The target is large ribosomal subunit protein uL6 from Karelsulcia muelleri.

Target sequence: MSRIGNIPVLIPNNVFVKKQDNIIYINGPLGKLNQKIIGDINIIINNNNIIVKRKHNDKKNRALHGLYRMLIYNMIKGVYNGFKKKLELIGVGFRAKNNSNILDLNIGYSHNIIIKLPKSITLEVKMEKNKNTQIILKSYDKQLLGIVAAKIRSLRKPEPYKGKGIRYINEYVIKKTGKSAK

Starting nanobody, numbered sequentially along the chain: EVQVVESGGGLVQPGGSLRLSCAASGFASGSKINYVGWYRQAPGNQHERVAIIFTDGDTYYPDSVKGRFTISRDNAKNTGYLQMNSLKSEDTAVYYCATGGKRGGVPAGTYWGQGTQVTVSS

The two are predicted to dock like this:
Amino acid sequence: MSRIGNIPVLIPNNVFVKKQDNIIYINGPLGKLNQKIIGDINIIINNNNIIVKRKHNDKKNRALHGLYRMLIYNMIKGVYNGFKKKLELIGVGFRAKNNSNILDLNIGYSHNIIIKLPKSITLEVKMEKNKNTQIILKSYDKQLLGIVAAKIRSLRKPEPYKGKGIRYINEYVIKKTGKSAK
Amino acid sequence: EVQVVESGGGLVQPGGSLRLSCAASGFASGSKINYVGWYRQAPGNQHERVAIIFTDGDTYYPDSVKGRFTISRDNAKNTGYLQMNSLKSEDTAVYYCATGGKRGGVPAGTYWGQGTQVTVSS
């Protein structure tokens, strides 16, 4: 039994939650989200929290139970407080620009890469003296934020020798040392 | 400094009406409020949300006030309103406004007003 799945999800006083036709709707200060509920999962909404219950105790429904509890938790936290992902550019001459929520990347290819971000994603580019350029993405939608961040990282994954590329802040990168003098 | 000020409370007979106002100030230049919520508390009771309106104009009410209360907002003035009609004695409470916005591109927290007393007395 998943411990996380049994914990009630608190509803902040500035967040509205309803269920209709097996879809849970969540509206909050930063945006609104919905999630279709499949399987034998019951969502109980009271004034202060949401309880996710399963009807059957088989392996498939135990996994869905934990998934939906986590999704609902993240939806509420997202519309209430928001999420962010930070990426950094590792490489000489690598840079990024934010042009009205369009990300313009110079990451060592023969021409720049241009990405138009979804409206629900807020882009910030941070360039500080003697530090790698950072790309900061913010959203109320954690799933979309993760997808967009992963897509940006995939444009130039960290290479194994010098770690050049785009990485998440605090990402562990397996590096190979240079060849020995032999 | 962010400030939230309620006004418009008072004493009214059952069946009467009141209009509450919630003025918000001190958010970042050009920032608009992202929601207005009205809450009430009678002595010995928990807070009850009686209306909320979000940036997209969506509104929500509990059954206890649906059809009698109407929330609205004026984004140019960063002000929210609660029109309360057909008031009942059980609507007697201190009414609080809550709102939020952005400060320097970062979501601001929740800011509460001081409360305004509404008394419905026969």

All structures and outcomes described here are computed predictions, and none has been checked by experiment.

Is the N34S+V36I variant expected to keep, gain or lose binding to the target? It is likely to keep it, and the starting nanobody remains the working design. In CDR1, Ser34 rests against target Pro29 as Asn34 does and adds a hydrogen bond to its backbone, while position 36 makes no lasting contact either way. Framework Arg49 moves its hydrogen bonds from the backbone of target Asn13 and Val15 to that of Ile11 and Pro12.

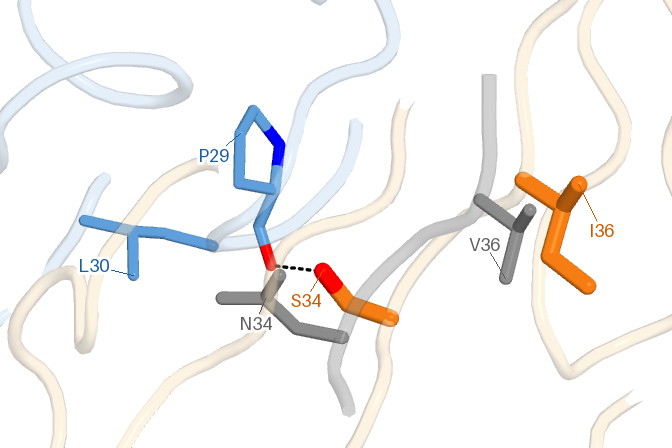
N34S+V36I near target Pro29 and Leu30, with old side chains in gray, new ones in orange and target residues in blue. Throughout, dashed lines are the polar contacts of just the one model drawn; the text follows the consensus of the predictions, so the two can differ.

Can I52S be regarded as beneficial for engagement of the target? No, it is predicted to be severely detrimental and is discarded. Ile52 in CDR2 lies against target Asn14, whereas the serine variant cannot be placed reliably on the target. A branched side chain may provide support here that the small serine cannot.

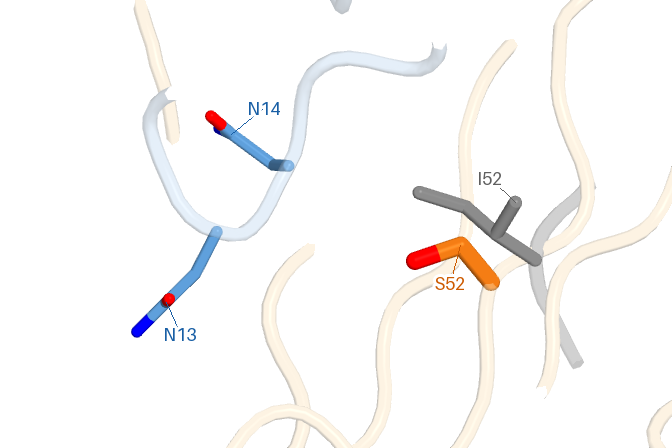
I52S beside target Asn13 and Asn14.

Is binding lost with F54N+D56L+D58Y? Yes, predicted binding declines sharply, so the working design stands. In CDR2, Phe54 covers target Asn14, Phe16 and Asn27 through Pro29, while Asp56 and Asp58 form salt bridges with target Lys32. The variant has no dependable modelled placement. Losing the aromatic ring, the negative charges or both could be responsible, but this step cannot separate them.

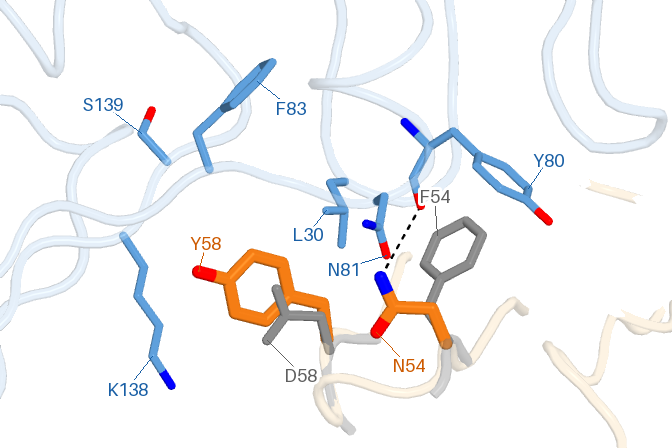
F54N+D58Y, with the old binder overlaid on the new pose, near target Leu30, Tyr80, Asn81 and Lys138.

Does binding to the target get worse or better with N34S alone? Better, the prediction says, and Ser34 enters the working design. Both the old and new CDR1 side chains rest on target Pro29, so the contacts do not explain the gain. Comparison with the first step suggests that V36I cancels the benefit of the smaller residue.

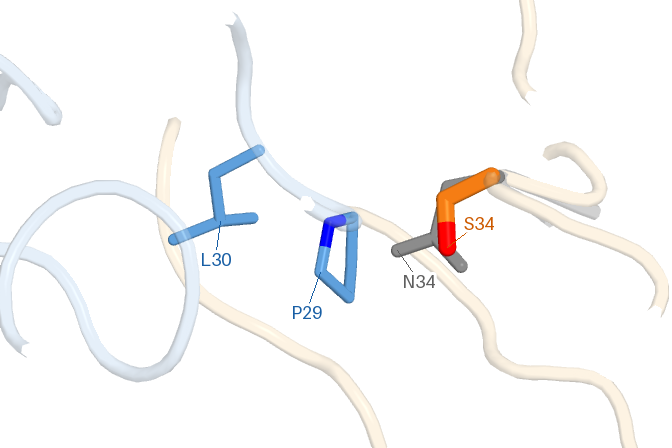
N34S next to target Pro29 and Leu30.

Should we expect Y60W+P107S to keep, gain or lose binding? It is likely to lose binding and is not adopted. Tyr60 in CDR2 leans on target Phe16 and Asn27 and hydrogen bonds to the latter, while tryptophan retains only Phe16. In CDR3, Ser107 gains a backbone hydrogen bond with target Asn81 but gives up proline's contact with target Leu30. The missing tyrosine hydroxyl and the lost nonpolar contact are both plausible causes.

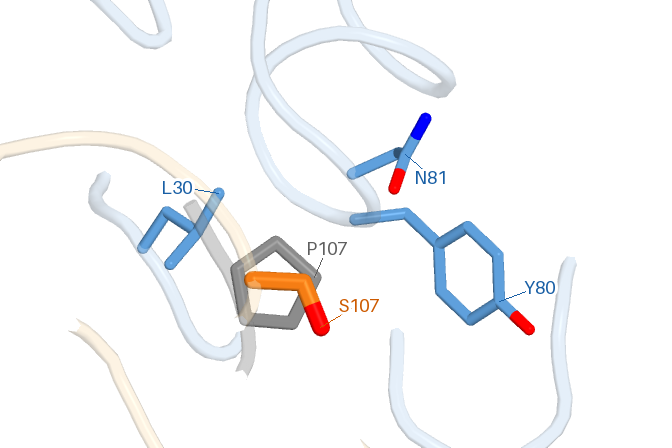
P107S with target Leu30, Tyr80 and Asn81.

Does G101L+G105H+V106T count as beneficial for engaging the target? Yes, it is predicted to be beneficial, and all three CDR3 mutations are carried forward. Gly105 only grazes target Leu30 and Thr122, whereas histidine lies against Ser120, Ile121, Ser139 and Tyr140 and hydrogen bonds to Thr122 and the Ser120 backbone. Thr106 loosens valine's contact with target Lys138, and position 101 has no stable partner before or after. A polar ring seems suited to this partly polar patch, but the gain cannot be assigned to any one mutation.

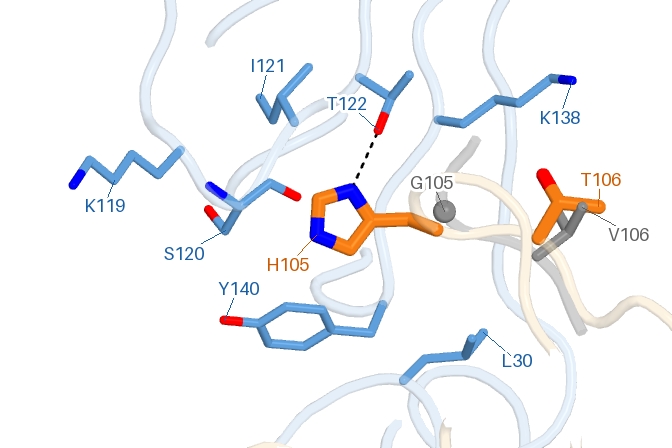
G105H+V106T among target Ser120, Ile121, Thr122, Lys138 and Tyr140.

Is binding lost with D56A+H105Y+T106Y? No, it is predicted to be preserved, and the working design is unchanged. Ala56 gives up the salt bridge to target Lys32. Tyr105 occupies much the same patch as histidine, bonding to the backbone of target Lys119 in place of Ser120, and Tyr106 reaches target Gly82, Phe83, Lys84 and Lys138. The added packing may offset the lost charge, or neither may matter much.

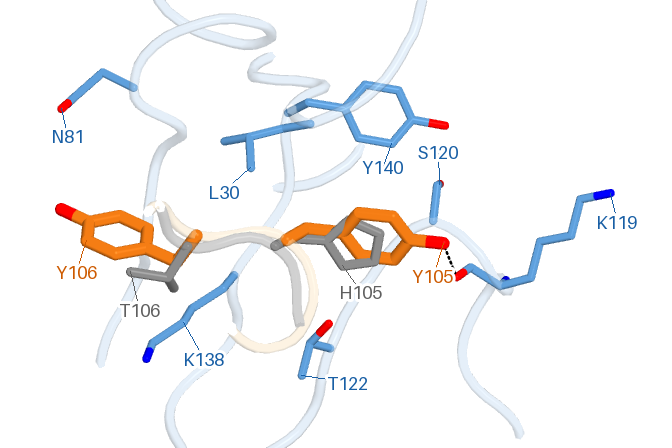
H105Y+T106Y near target Lys119, Ser120, Thr122, Lys138 and Tyr140.

Does S34K+I52T make binding worse or better? Most likely neither, by prediction, and the pair is left behind. The nanobody shifts on the target: Lys34 only brushes the region around target Pro29 where serine sits, and Thr52 meets target Phe16 instead of Asn14. Binder Tyr35 and Tyr39 also move onto Phe16. Threonine is branched like isoleucine, which may explain why it fares better than serine at 52, though the second mutation and the shift cloud the comparison.

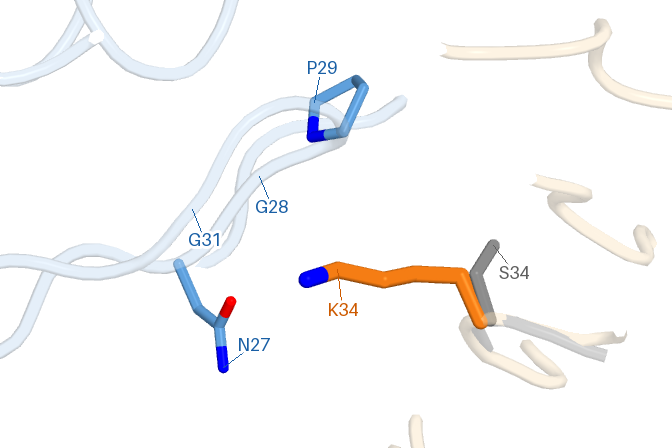
S34K, with the old binder overlaid on the new pose, beside target Asn27, Gly28, Pro29 and Gly31.

Is a nanobody carrying K32I expected to keep, gain or lose binding? It is likely to keep it, and the mutation is not retained. The binder's own Lys32, in CDR1, has no persistent target contact, and neither does isoleucine, which probably explains the tolerance. Binder Phe54 loses touch with target Asn14 at no evident cost.

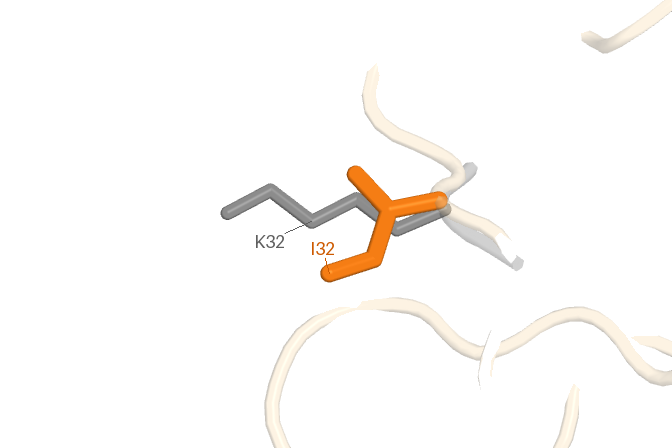
K32I on the binder, with no target residue close enough to be drawn.

Can K102R be considered beneficial for engagement? No, it is predicted to be inconsequential, so Lys102 stays. Both CDR3 side chains lie along target Leu30, and arginine adds hydrogen bonds to the backbone of target Pro29 and Leu30. Meanwhile, the bonds from binder Asp58 to target Asn27 and from binder His105 to target Ser120 disappear, perhaps making this an even trade.

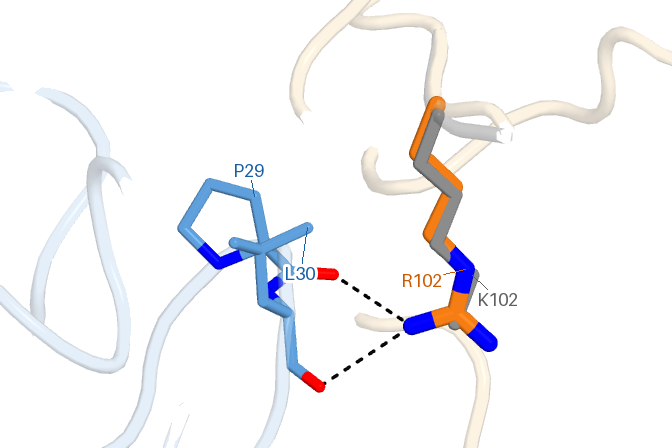
K102R alongside target Pro29 and Leu30.

Does H105T+T106S cost any binding? No, modelled binding is preserved, and the working design stands. Thr105 lacks histidine's broad packing but hydrogen bonds to target Thr122 and the Lys138 backbone. Ser106, like threonine, only skims target Leu30 and Lys138, and binder Tyr35 gains a hydrogen bond to target Asn14. A ring at 105 appears dispensable.

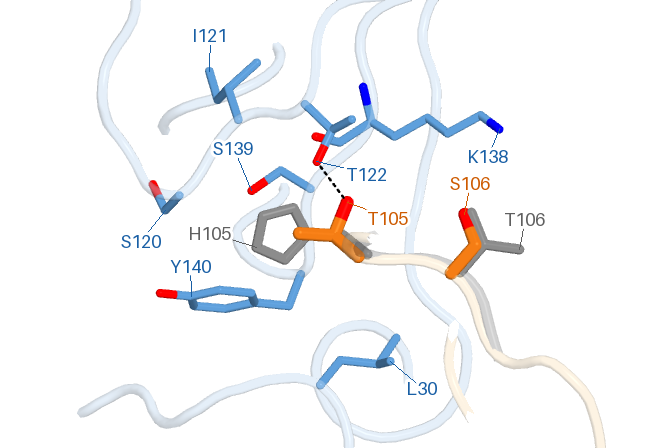
H105T+T106S facing target Leu30, Ser120, Thr122, Lys138 and Tyr140.

Is binding worse or better with Y35S+D56Y? Neither is expected, and the pair is not kept. Ser35 in CDR1 abandons tyrosine's contacts with target Asn14 and Pro29. Tyr56 trades the salt bridge for packing against target Gly31 and Lys32 and hydrogen bonds to the Gly28 and Gly31 backbone. Framework Tyr39 also lets go of target Asn13. One ring may be compensating for the loss of another.

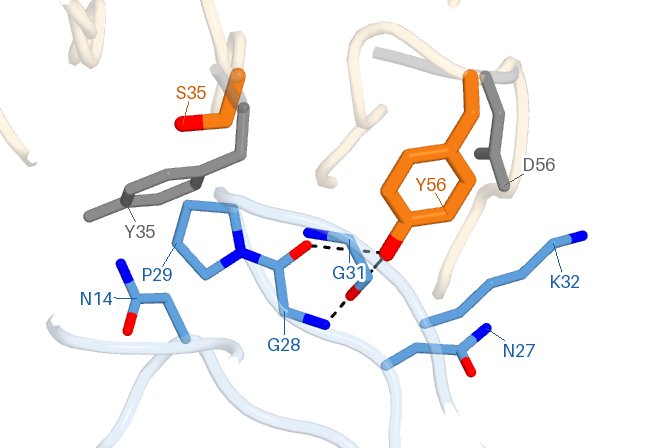
Y35S+D56Y with target Asn14, Gly28, Pro29, Gly31 and Lys32.

Would T55L+D56G be expected to keep, gain or lose binding? It is likely to keep it, leaving the working design as it is. In CDR2, the light touch of Thr55 on target Pro29 and the Asp56 salt bridge to target Lys32 both vanish, and neither replacement finds a steady partner. Binder His105 adjusts its contacts, reaching target Lys119 and Lys138. The charge at 56 again seems unnecessary.

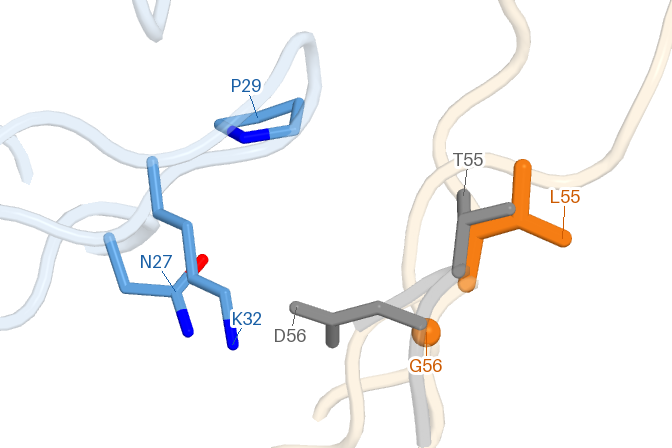
T55L+D56G near target Asn27, Pro29 and Lys32.

Can D56G+T59A be regarded as beneficial for engaging the target? Yes, it is predicted to be slightly beneficial, and both mutations join the working design. Gly56 loses the salt bridge to target Lys32, although binder Asp58 keeps its own. Position 59, also in CDR2, holds no lasting contact as threonine or alanine. The contacts do not account for this small gain.

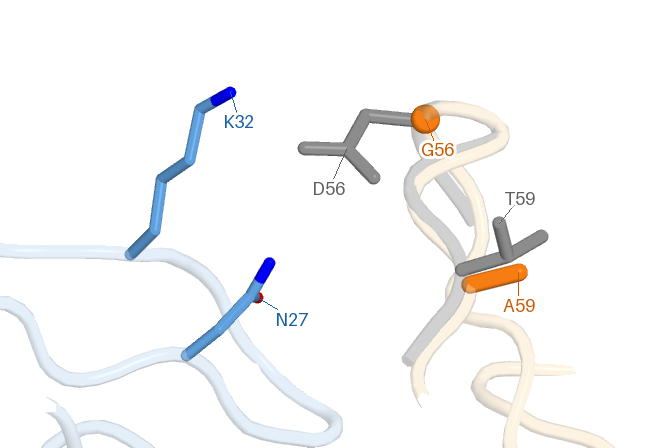
D56G+T59A with target Asn27 and Lys32.

Is binding lost with A28P? No, it is predicted to be preserved, and Ala28 stays. Neither residue at this CDR1 position engages the target steadily, and the loop apparently accommodates proline's more restricted backbone.

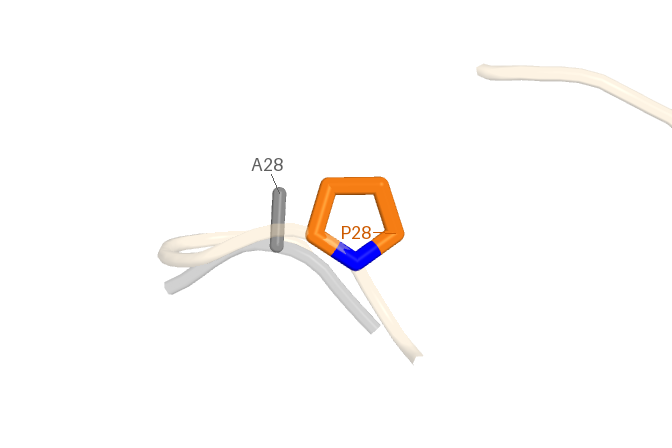
A28P on the binder, with no target residue near enough to be shown.

Does binding get worse or better with K102T+H105P? Most likely neither, according to the prediction, so the pair is set aside. Thr102 only brushes target Pro29 and Leu30, where lysine packs against Leu30. Pro105 rests on target Thr122 and Lys138 without histidine's hydrogen bonds, while binder Tyr35 gains a bond to target Asn14. This part of CDR3 seems to accept quite different chemistry.

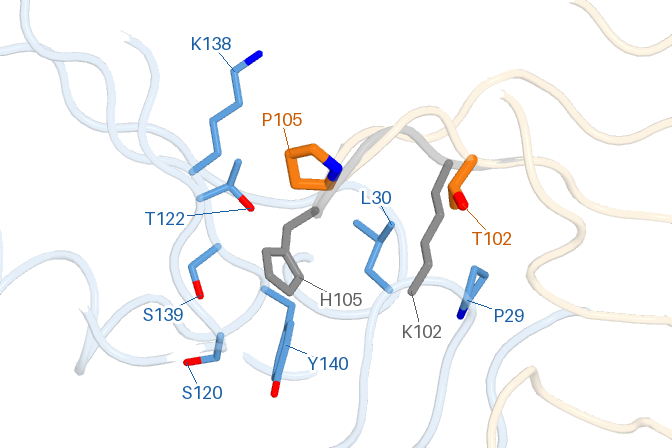
K102T+H105P near target Pro29, Leu30, Thr122 and Lys138.

Is Y35W+H105G expected to keep, gain or lose binding? It is likely to keep it, and neither mutation is adopted. Trp35 covers target Asn14 and Pro29 as tyrosine does. Gly105 returns to glancing contact with target Leu30 and Thr122, and binder Thr106 settles against target Lys138. Unless tryptophan is compensating, histidine contributes less than its contacts suggest, and the earlier CDR3 gain may owe something to Leu101 or Thr106.

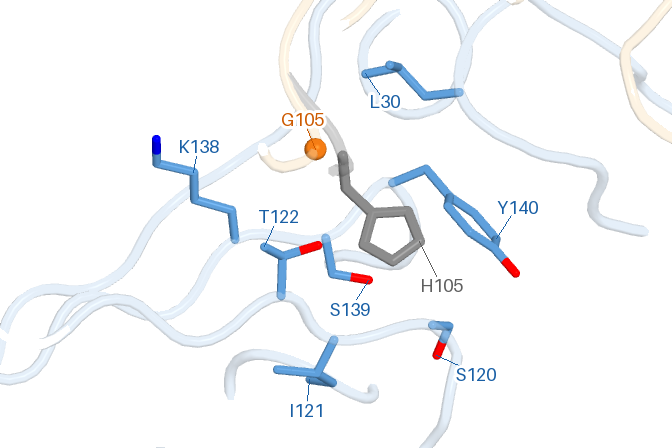
H105G by target Leu30, Ser120, Thr122, Lys138 and Tyr140.

The best design overall carries N34S+D56G+T59A+G101L+G105H+V106T. It is predicted to bind far better than the starting nanobody, and its interface is modelled with confidence.

Final sequence: EVQVVESGGGLVQPGGSLRLSCAASGFASGSKISYVGWYRQAPGNQHERVAIIFTGGDAYYPDSVKGRFTISRDNAKNTGYLQMNSLKSEDTAVYYCATGLKRGHTPAGTYWGQGTQVTVSS

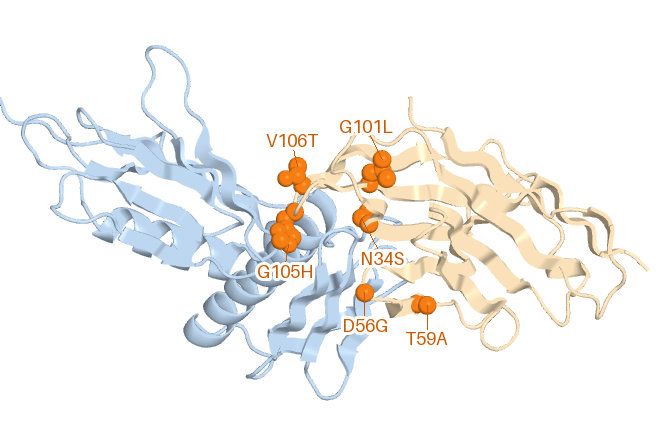
The whole final complex, with the target in pale blue, the binder in pale orange and side chains that differ from the start as orange spheres.

The predictions favor a binder that covers target Asn14, Phe16 and Asn27 through Pro29 with branched and aromatic CDR2 side chains: Ile52, Phe54 and Tyr60, the last also hydrogen bonding to Asn27. Beside them, binder Asp58 supplies a negative charge for target Lys32, while framework Tyr39 and Arg49 offer hydrogen bonds to the target backbone around Asn13. In CDR1, serine is preferred to asparagine at 34, against target Pro29.

In CDR3, the predictions favor Leu101, His105 and Thr106 as a set, with Pro107 against target Leu30 and Asn81. Binder positions 35, 56, 102, 105 and 106 tolerate varied side chains in the combinations tried, and extra contacts there do not reliably improve predicted binding. The changes to avoid are serine at 52, removing the Phe54 ring together with both CDR2 aspartates at 56 and 58, and pairing tryptophan at 60 with serine at 107.